# Editing a nanobody against a phage head-tail connector protein

Target, a phage head-tail connector protein from Bacillaceae (possibly one domain of it): MALVEDVATIGQIDKLKYAEYLSVMVPLLLEFAEDKCNNKFDGVDENGNLEPPTGVKVFIAESIKHNLSAQGITSRSMGSVSYSYDTDLPEKIVKHLKPYKKLRW

Starting nanobody, numbered sequentially along the chain: EVQLQASGGGLVQAGGSLRLSCAASRSVSDFSRTGWYRQAPGKQRELVASIYRNGITDYPDSVKGRFAISRDNAENTVYLQMNSLKPEDTAVYYCNTLERGKGVFWGQGTQVTVSS

The predicted pose of the binder on its target:
Amino acid sequence: MALVEDVATIGQIDKLKYAEYLSVMVPLLLEFAEDKCNNKFDGVDENGNLEPPTGVKVFIAESIKHNLSAQGITSRSMGSVSYSYDTDLPEKIVKHLKPYKKLRW
Amino acid sequence: EVQLQASGGGLVQAGGSLRLSCAASRSVSDFSRTGWYRQAPGKQRELVASIYRNGITDYPDSVKGRFAISRDNAENTVYLQMNSLKPEDTAVYYCNTLERGKGVFWGQGTQVTVSS
């Protein structure tokens, strides 16, 4: 859970209140960042914990803050539940990914 | 849409072991992340294990060293091996999958009861 902890710290997000939401959305946004950048962020720290670049963590944190401010997000049922998120993100957030984009044609 | 079924729960004495299974209707190797969660009565559902597409695993301190997540691509199944079980581990256990562009899908839960 080291990545989730880092993102919550960066974004000043209440990790107790949003524990489940973070556990779902942090991985989702990491994958979105990988796709946007045509890059893989599968590096690890000395303890083997997933450790993407700091700018990617900032992107994830700011994206989560943006989504939370726009709407209440979370539903739960005894069956399958899909989380939906809108990734129409402001340029000021998306720009954090620019250093990590890899060339694609 | 993926369908998930968690199974393998039951009654076990403290110190015992159980292995939970999360069977998926599609290949588990294509999910960006699969997680095991638990919910005890009156508590929030909490994550207890994750496995990412690249094979990296993660656990909260409360279960680290006792729980191990793994996947079997041939069986389309993700497992949670639970050792040194404590009464505090009593909960309904759920699995979920994370699939890019489609979101998260939850399975039905399986009850684990650890007696003292």

Every structure and effect on binding here is a computer prediction, not a measurement.

## Variant 1

The interaction between the target and the Tyr52Ile/Asp58Phe/Leu98Tyr variant is predicted to suffer greatly. In the starting design, Tyr52 of CDR2 rests against the target's Pro27 and Leu50, Asp58 hydrogen-bonds to the target's Ala2 backbone, and Leu98 of CDR3 meets its Pro27 and Leu28. The variant finds no reliable placement, so no single edit can be blamed.

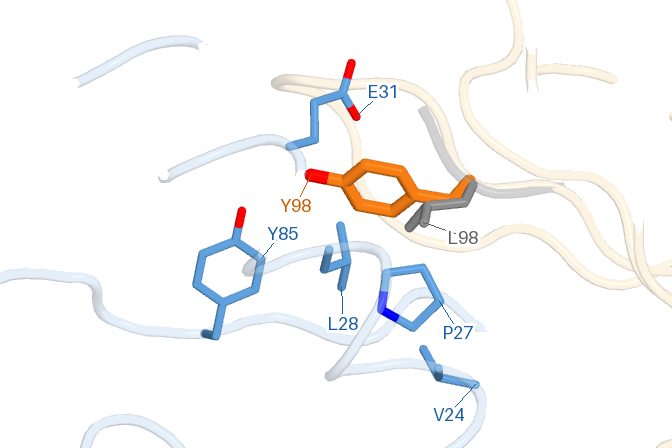
Leu98Tyr, laid onto the earlier pose near target Val24, Pro27 and Leu28, with the old side chain gray, the new one orange and target residues blue. Only one of the repeated predictions is pictured each time, with dashes for its possible hydrogen bonds; a bond that most other predictions lack is treated as absent in the text.

## Variant 2

Think of Arg33Met/Leu98Val as a predicted upgrade to binding, and the new best design so far. In CDR1, Met33 keeps arginine's contact with target Pro27 but gives up its hydrogen bond to the Ser23 backbone. As the pose shifts, Val98 stays on target Leu28 and trades Pro27 for Val24. An uncharged chain and a more compact neighbor may suit this nonpolar stretch of helix, though their contributions cannot be separated.

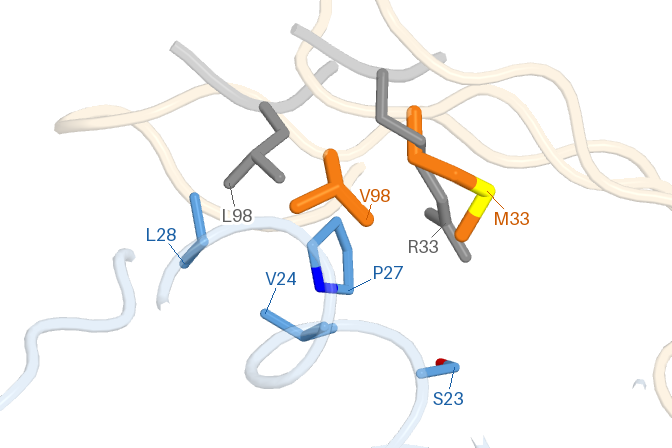
Arg33Met/Leu98Val beside target Ser23, Val24, Pro27 and Leu28.

## Variant 3

There is reason to expect that Ser50Lys/Arg100Pro makes binding much weaker than in the best design so far. The nanobody's Ser50 only grazes the target, but its Arg100 forms a salt bridge with target Asp35 and a hydrogen bond with Tyr85. Proline can supply neither and may distort CDR3, although no dependable complex emerges to show this.

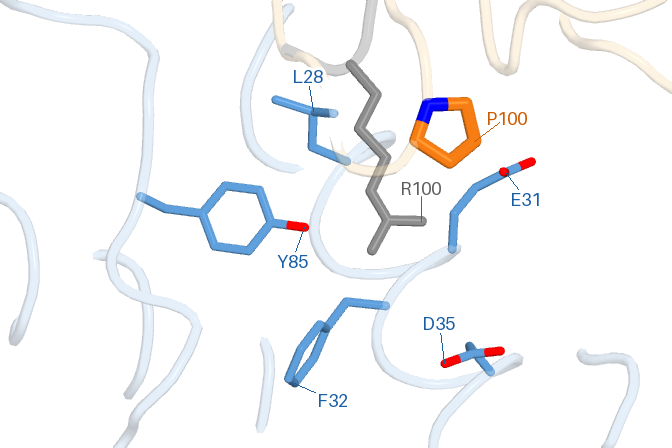
Arg100Pro near target Leu28, Asp35 and Tyr85.

## Variant 4

The modelled interaction between the target and the Ser32Gln/Ile56Thr/Asn96Asp variant suffers. Gln32 hydrogen-bonds to the target's Pro27 backbone, whereas serine bonded to Glu31. Thr56 only brushes target Val44 and Leu50, where isoleucine sat snugly, and Asp96 hardly reaches the target. Lost nonpolar contact at position 56 is one plausible cost.

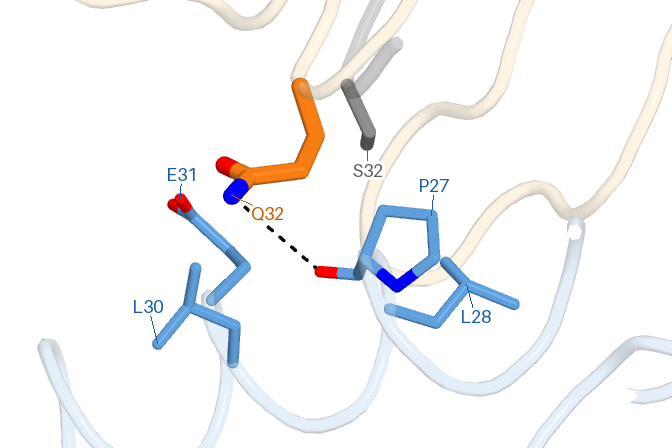
Ser32Gln beside target Pro27 and Glu31.

## Variant 5

Think of Ser32Asn/Met33Ile/Ile56Val as a large predicted downgrade. Asn32 preserves the hydrogen bond to target Glu31, and both it and Ile33 add contact with Leu28. However, the shorter Val56 all but leaves the target, and in the shifted pose the nanobody's Arg53 loses its salt bridge to Glu31. Local gains apparently cannot offset these wider losses.

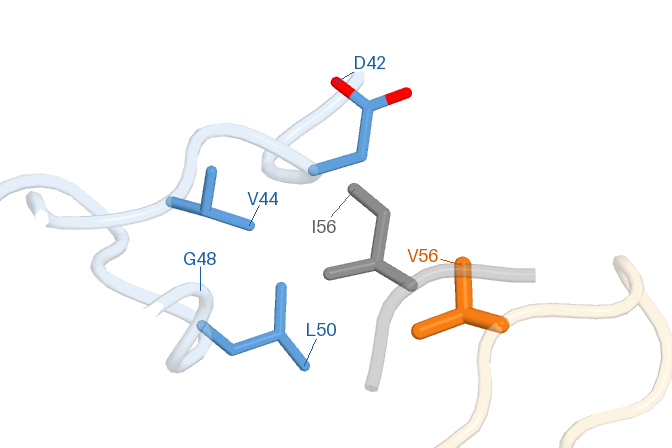
Ile56Val near target Asp42, Val44 and Leu50.

## Variant 6

Met33Phe/Thr57Asn/Val104Leu is expected to make binding much weaker, and no trustworthy pose is found. In the best design so far, Met33 lies against target Pro27, Val104 of CDR3 against target Val24 and Tyr83, and Thr57 at the fringe. Larger side chains might crowd the two close-fitting sites.

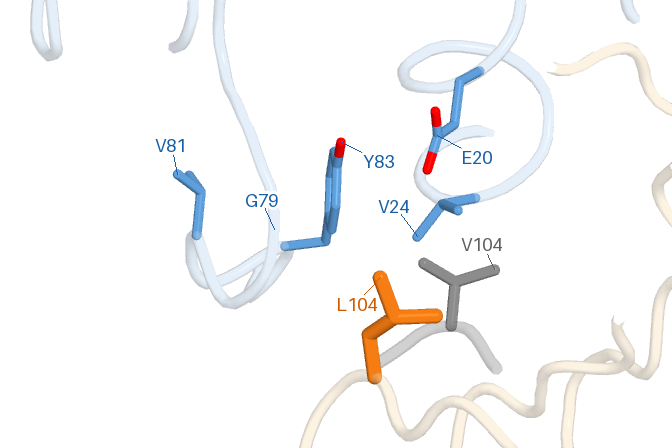
Val104Leu near target Val24 and Tyr83.

## Variant 7

The predicted interaction between the target and the Tyr52Val/Asp58Glu variant suffers. Val52 scarcely reaches target Pro27 and loses Leu50, both of which the tyrosine ring covered. Glu58 touches target Met1 but lacks aspartate's hydrogen bonds to the Ala2 and Leu3 backbone. Either loss could matter, and keeping the charge at position 58 does not keep the bonding geometry.

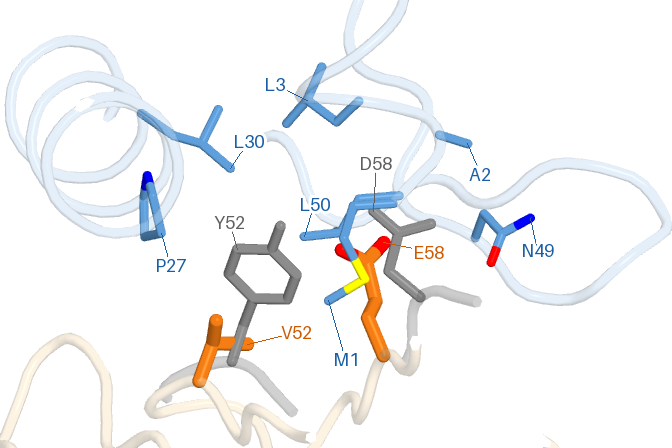
Tyr52Val/Asp58Glu near target Met1, Ala2, Leu3, Pro27 and Leu50.

## Variant 8

Think of Glu99Leu/Gly103Tyr as a steep downgrade in predicted binding. These CDR3 positions start with only faint contacts, Glu99 with target Leu28 and Gly103 with target residues 81 to 83. The variant cannot be placed reliably, which the contacts do not explain. A change in loop shape is one possibility.

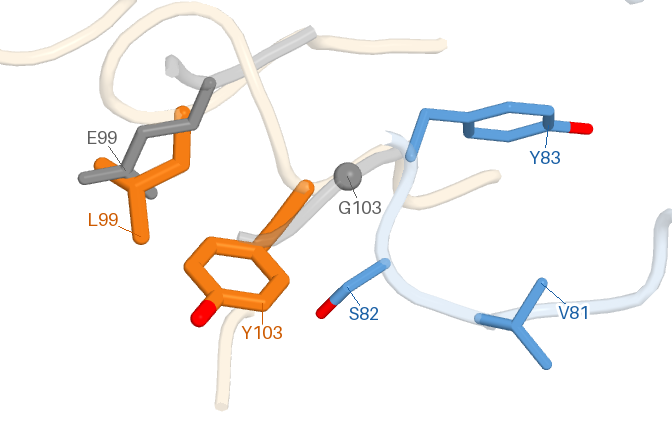
Glu99Leu/Gly103Tyr, laid onto the earlier pose near target Val81, Ser82 and Tyr83.

## Variant 9

There is reason to expect that Ser32Lys/Asn54Lys makes binding far weaker. Lysines might seem natural partners here, since Ser32 hydrogen-bonds to target Glu31 and Asn54 lies near target Asp42. Yet no convincing complex forms, suggesting that opposite charge alone is not enough.

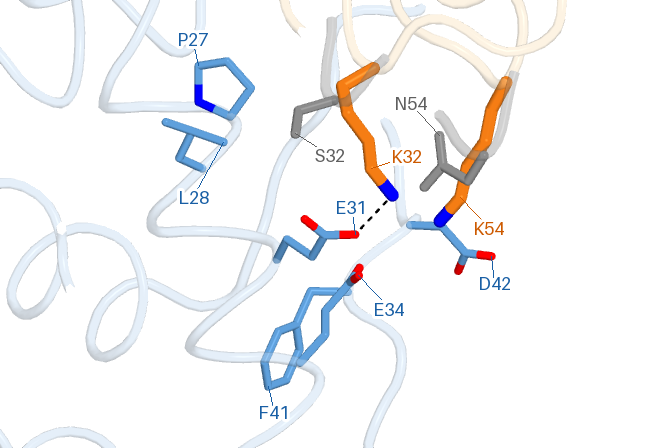
Ser32Lys/Asn54Lys near target Glu31, Glu34 and Asp42.

## Variant 10

The computed interaction between the target and the Asn54Tyr/Gly103Tyr variant suffers. Both positions go from marginal to real contact: Tyr54 hydrogen-bonds to target Glu34 and leans on Lys40 and Asp42, while Tyr103 meets target Ser82. The nanobody's arginines gain salt bridges too, but its Leu47, Asp58 and Pro60 lose contacts at the target's N-terminus. The gains may come at the expense of overall fit.

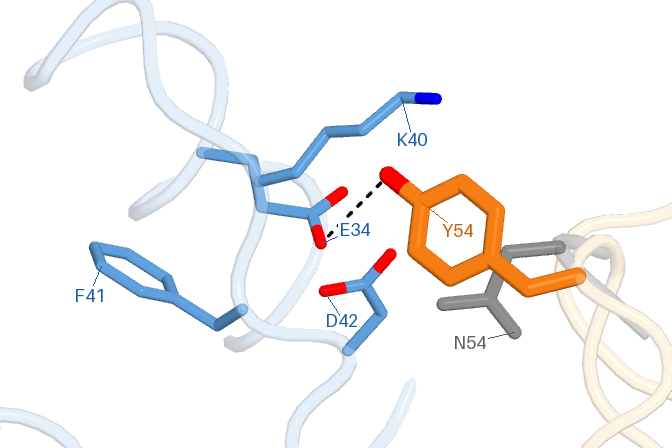
Asn54Tyr beside target Glu34, Lys40 and Asp42.

## Variant 11

Think of Ser32Thr/Arg53Leu as a major predicted downgrade, with no credible pose. Both original residues engage target Glu31, serine through a hydrogen bond and arginine through a salt bridge. Leucine offers that carboxylate no polar partner, and threonine's extra methyl group may hinder the remaining bond.

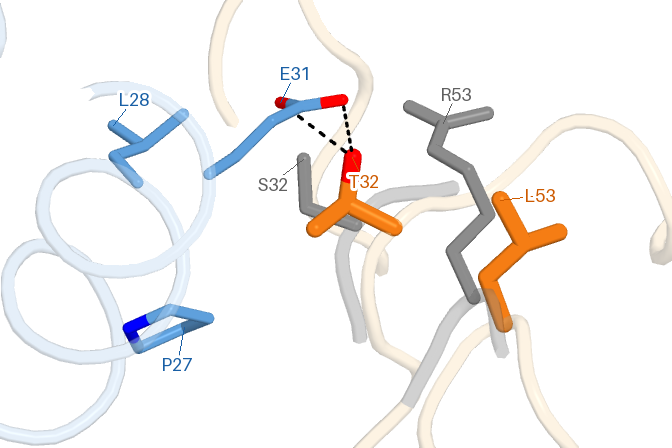
Ser32Thr/Arg53Leu near target Pro27, Leu28 and Glu31.

## Variant 12

Arg53Tyr alone is expected to make binding weaker. The ring lies along target Glu31 and Glu34 and hydrogen-bonds to the latter, but the salt bridge to Glu31 is gone, as is the bond from the nanobody's Asp58 to the target's Ala2 backbone. In this setting, the exchange seems not to pay.

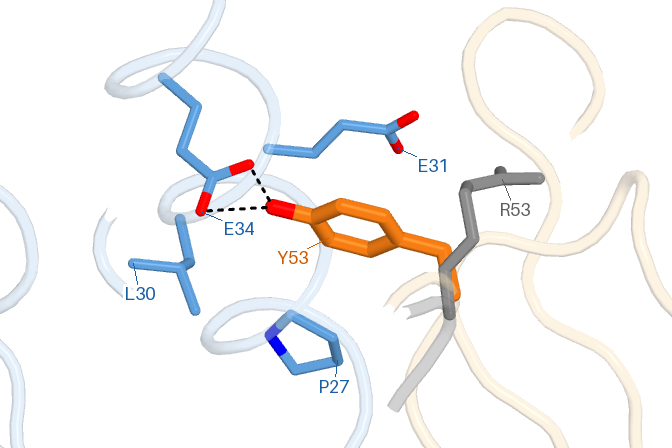
Arg53Tyr beside target Glu31 and Glu34.

## Variant 13

The interaction between the target and the Val104Ile variant is predicted to suffer. Isoleucine keeps target Val24 but swaps Tyr83 for Glu20. Trading an aromatic neighbor for a charged one is plausibly a poor move for a hydrocarbon side chain.

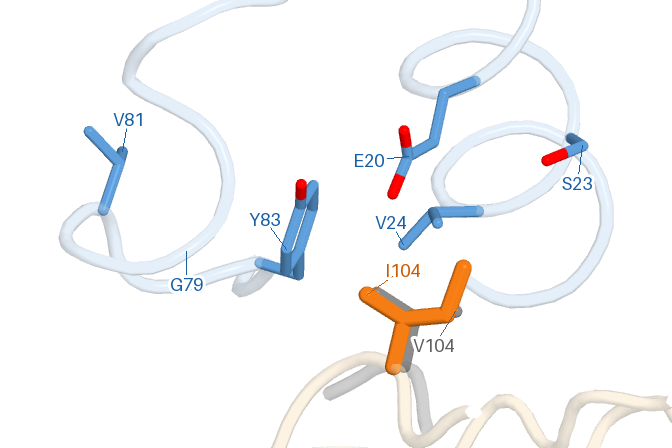
Val104Ile near target Glu20, Val24 and Tyr83.

## Variant 14

Think of Ser50Asn as a predicted upgrade, which joins Met33 and Val98 in the best design so far. This CDR2 position goes from skimming target Met1 to skimming Val4, while the nanobody's Tyr37 and Asp58 lose hydrogen bonds to target Ser23 and Ala2, respectively. The contacts do not account for the gain.

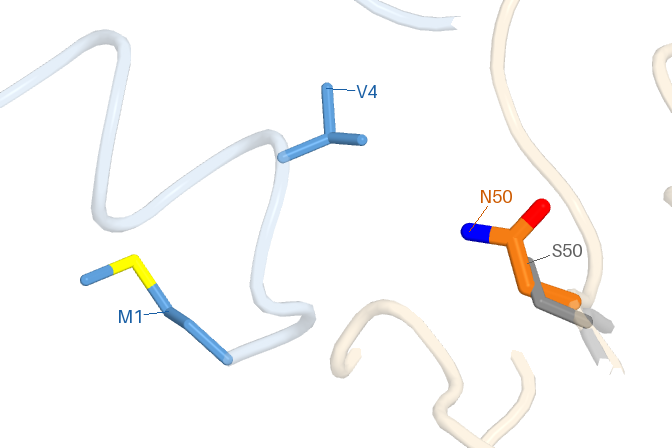
Ser50Asn near target Met1 and Val4.

## Variant 15

There is reason to expect that Asn50Ser/Arg53Tyr/Ile56Phe makes binding stronger, so it becomes the best design so far. The restored Ser50 makes no lasting contact. Tyr53 gives up arginine's salt bridge but lies across target Leu30, Glu31 and Glu34, hydrogen-bonding to the Glu31 backbone and to Glu34. Phe56 keeps only target Leu50 among isoleucine's partners. The pose shifts, and framework residues Tyr37 and Arg45 regain bonds to target Ser23 and Glu20.

This sequence differs from variant 12 only by Ile56Phe, so phenylalanine is what turns the result around when Tyr53 is present. It may favor a pose that seats the tyrosine more fully.

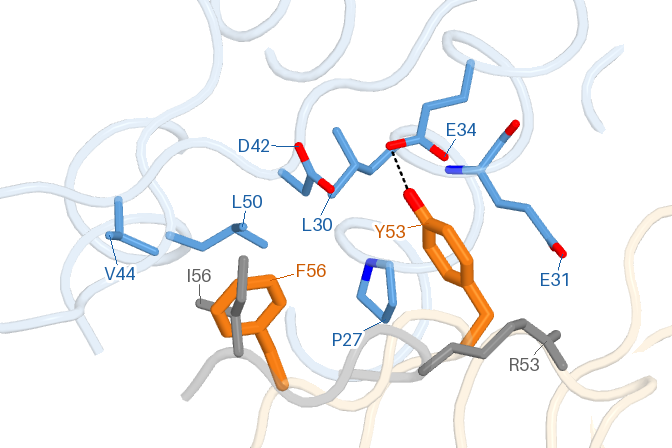
Arg53Tyr/Ile56Phe beside target Leu30, Glu31, Glu34 and Leu50.

## Variant 16

The modelled interaction between the target and the Tyr53Arg/Arg100Asn variant suffers badly. Arg53 recovers the salt bridge to target Glu31 but abandons Leu30 and Glu34. Asn100 keeps target Leu28 and hydrogen-bonds to Tyr85, yet loses Phe32, the Glu31 backbone bond and the Asp35 salt bridge. Both edits loosen the hold on the helix's acidic stretch, a likely reason for the drop.

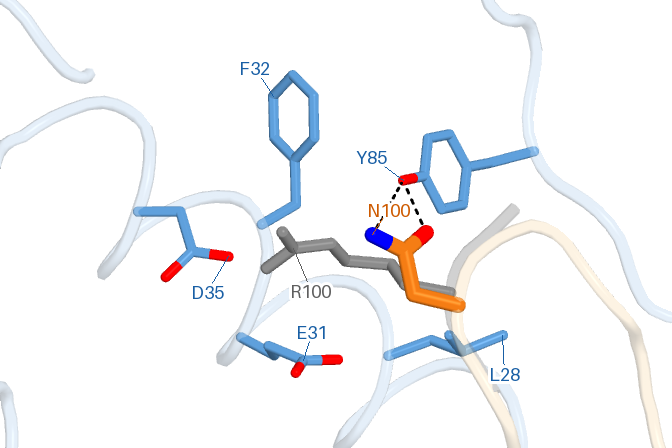
Arg100Asn near target Leu28, Phe32, Asp35 and Tyr85.

## Variant 17

Think of Asp58Tyr/Val104Ile as a large downgrade in computed binding. Tyr58 touches target Met1, just as aspartate does. Ile104 leaves target Val24 and Tyr85 for Tyr83. Because isoleucine also hurts alone in variant 13, it is a reasonable suspect, though Tyr58 may contribute.

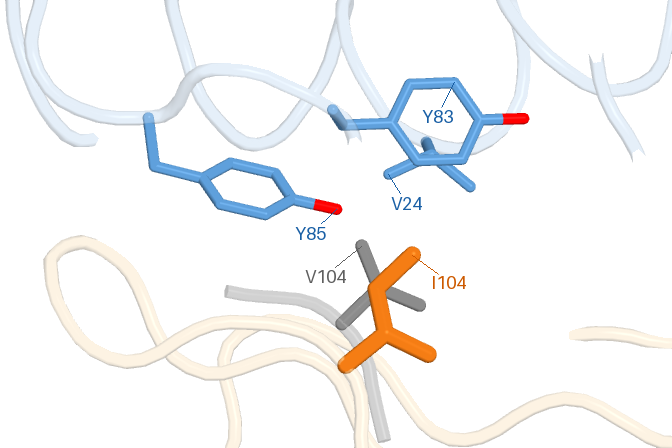
Val104Ile near target Val24, Tyr83 and Tyr85.

## Variant 18

Met33Ile/Tyr52Phe/Phe56Met is expected to make binding much weaker. Ile33 spreads from target Pro27 onto Val24 and Leu28, and Met56 adds Asp42 to its Leu50 contact. Meanwhile Phe52 loses target Leu50, and the nanobody's Tyr53 slips off Leu30. The aromatic residues of CDR2 may depend on one another for positioning.

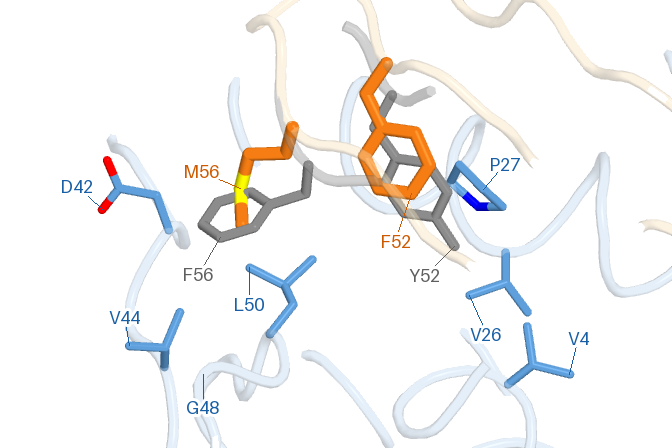
Tyr52Phe/Phe56Met near target Pro27, Asp42 and Leu50.

## Variant 19

The predicted interaction between the target and the Met33Ile/Tyr53Trp variant suffers heavily. Trp53 retains tyrosine's partners and adds target Pro27, but loses the hydrogen bond to the Glu31 backbone. Ile33 again reaches target Leu28, while the nanobody's Val104 loses Val24. Every variant with Ile33 fares much worse, hinting that branching is unwelcome here, although this edit is never tested alone.

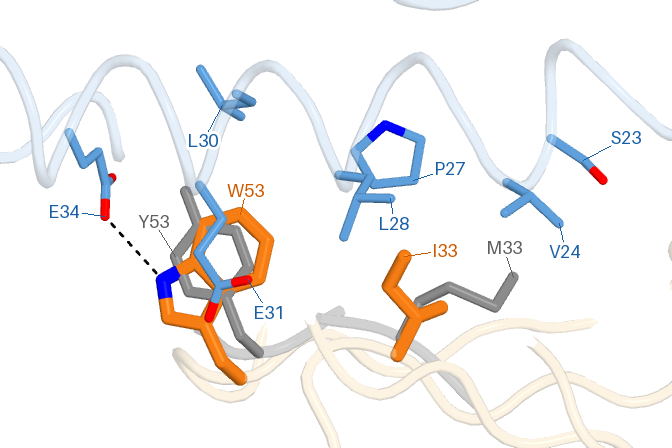
Met33Ile/Tyr53Trp beside target Pro27, Leu28, Leu30, Glu31 and Glu34.

## What this target wants

The best design overall is variant 15, which carries Arg33Met/Arg53Tyr/Ile56Phe/Leu98Val. It has a confidently modelled interface and is predicted to bind far better than the starting nanobody.

Final sequence: EVQLQASGGGLVQAGGSLRLSCAASRSVSDFSMTGWYRQAPGKQRELVASIYYNGFTDYPDSVKGRFAISRDNAENTVYLQMNSLKPEDTAVYYCNTVERGKGVFWGQGTQVTVSS

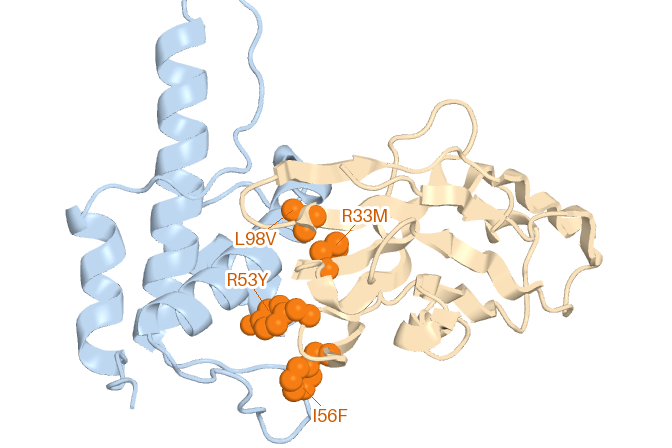
The whole final complex, with the target pale blue, the nanobody pale orange and side chains that differ from the start as orange spheres.

The predictions favor modest nonpolar side chains against the target's Val24, Pro27 and Leu28: flexible Met33 and compact Val98 and Val104. In CDR2 they favor aromatic rings, with Tyr52 spanning target Pro27 and Leu50, and Phe56 on Leu50. Tyr53, against target Leu30, Glu31 and Glu34, is favored in the company of Phe56 but not Ile56.

The target's acidic residues appear to want well-placed polar partners. The nanobody's small Ser32 bonds to Glu31, its long, positive Arg100 reaches Asp35, and its Arg45 pairs with Glu20. Framework Tyr37 adds a hydrogen bond to target Ser23.

The predictions argue against enlarging Val104 and, less firmly because the edits come in groups, against replacing Ser32, Tyr52, Asp58 or Arg100, shrinking position 56, or putting isoleucine at 33. They also discourage adding bulk or charge merely to gain contacts, since a new contact often comes with losses elsewhere.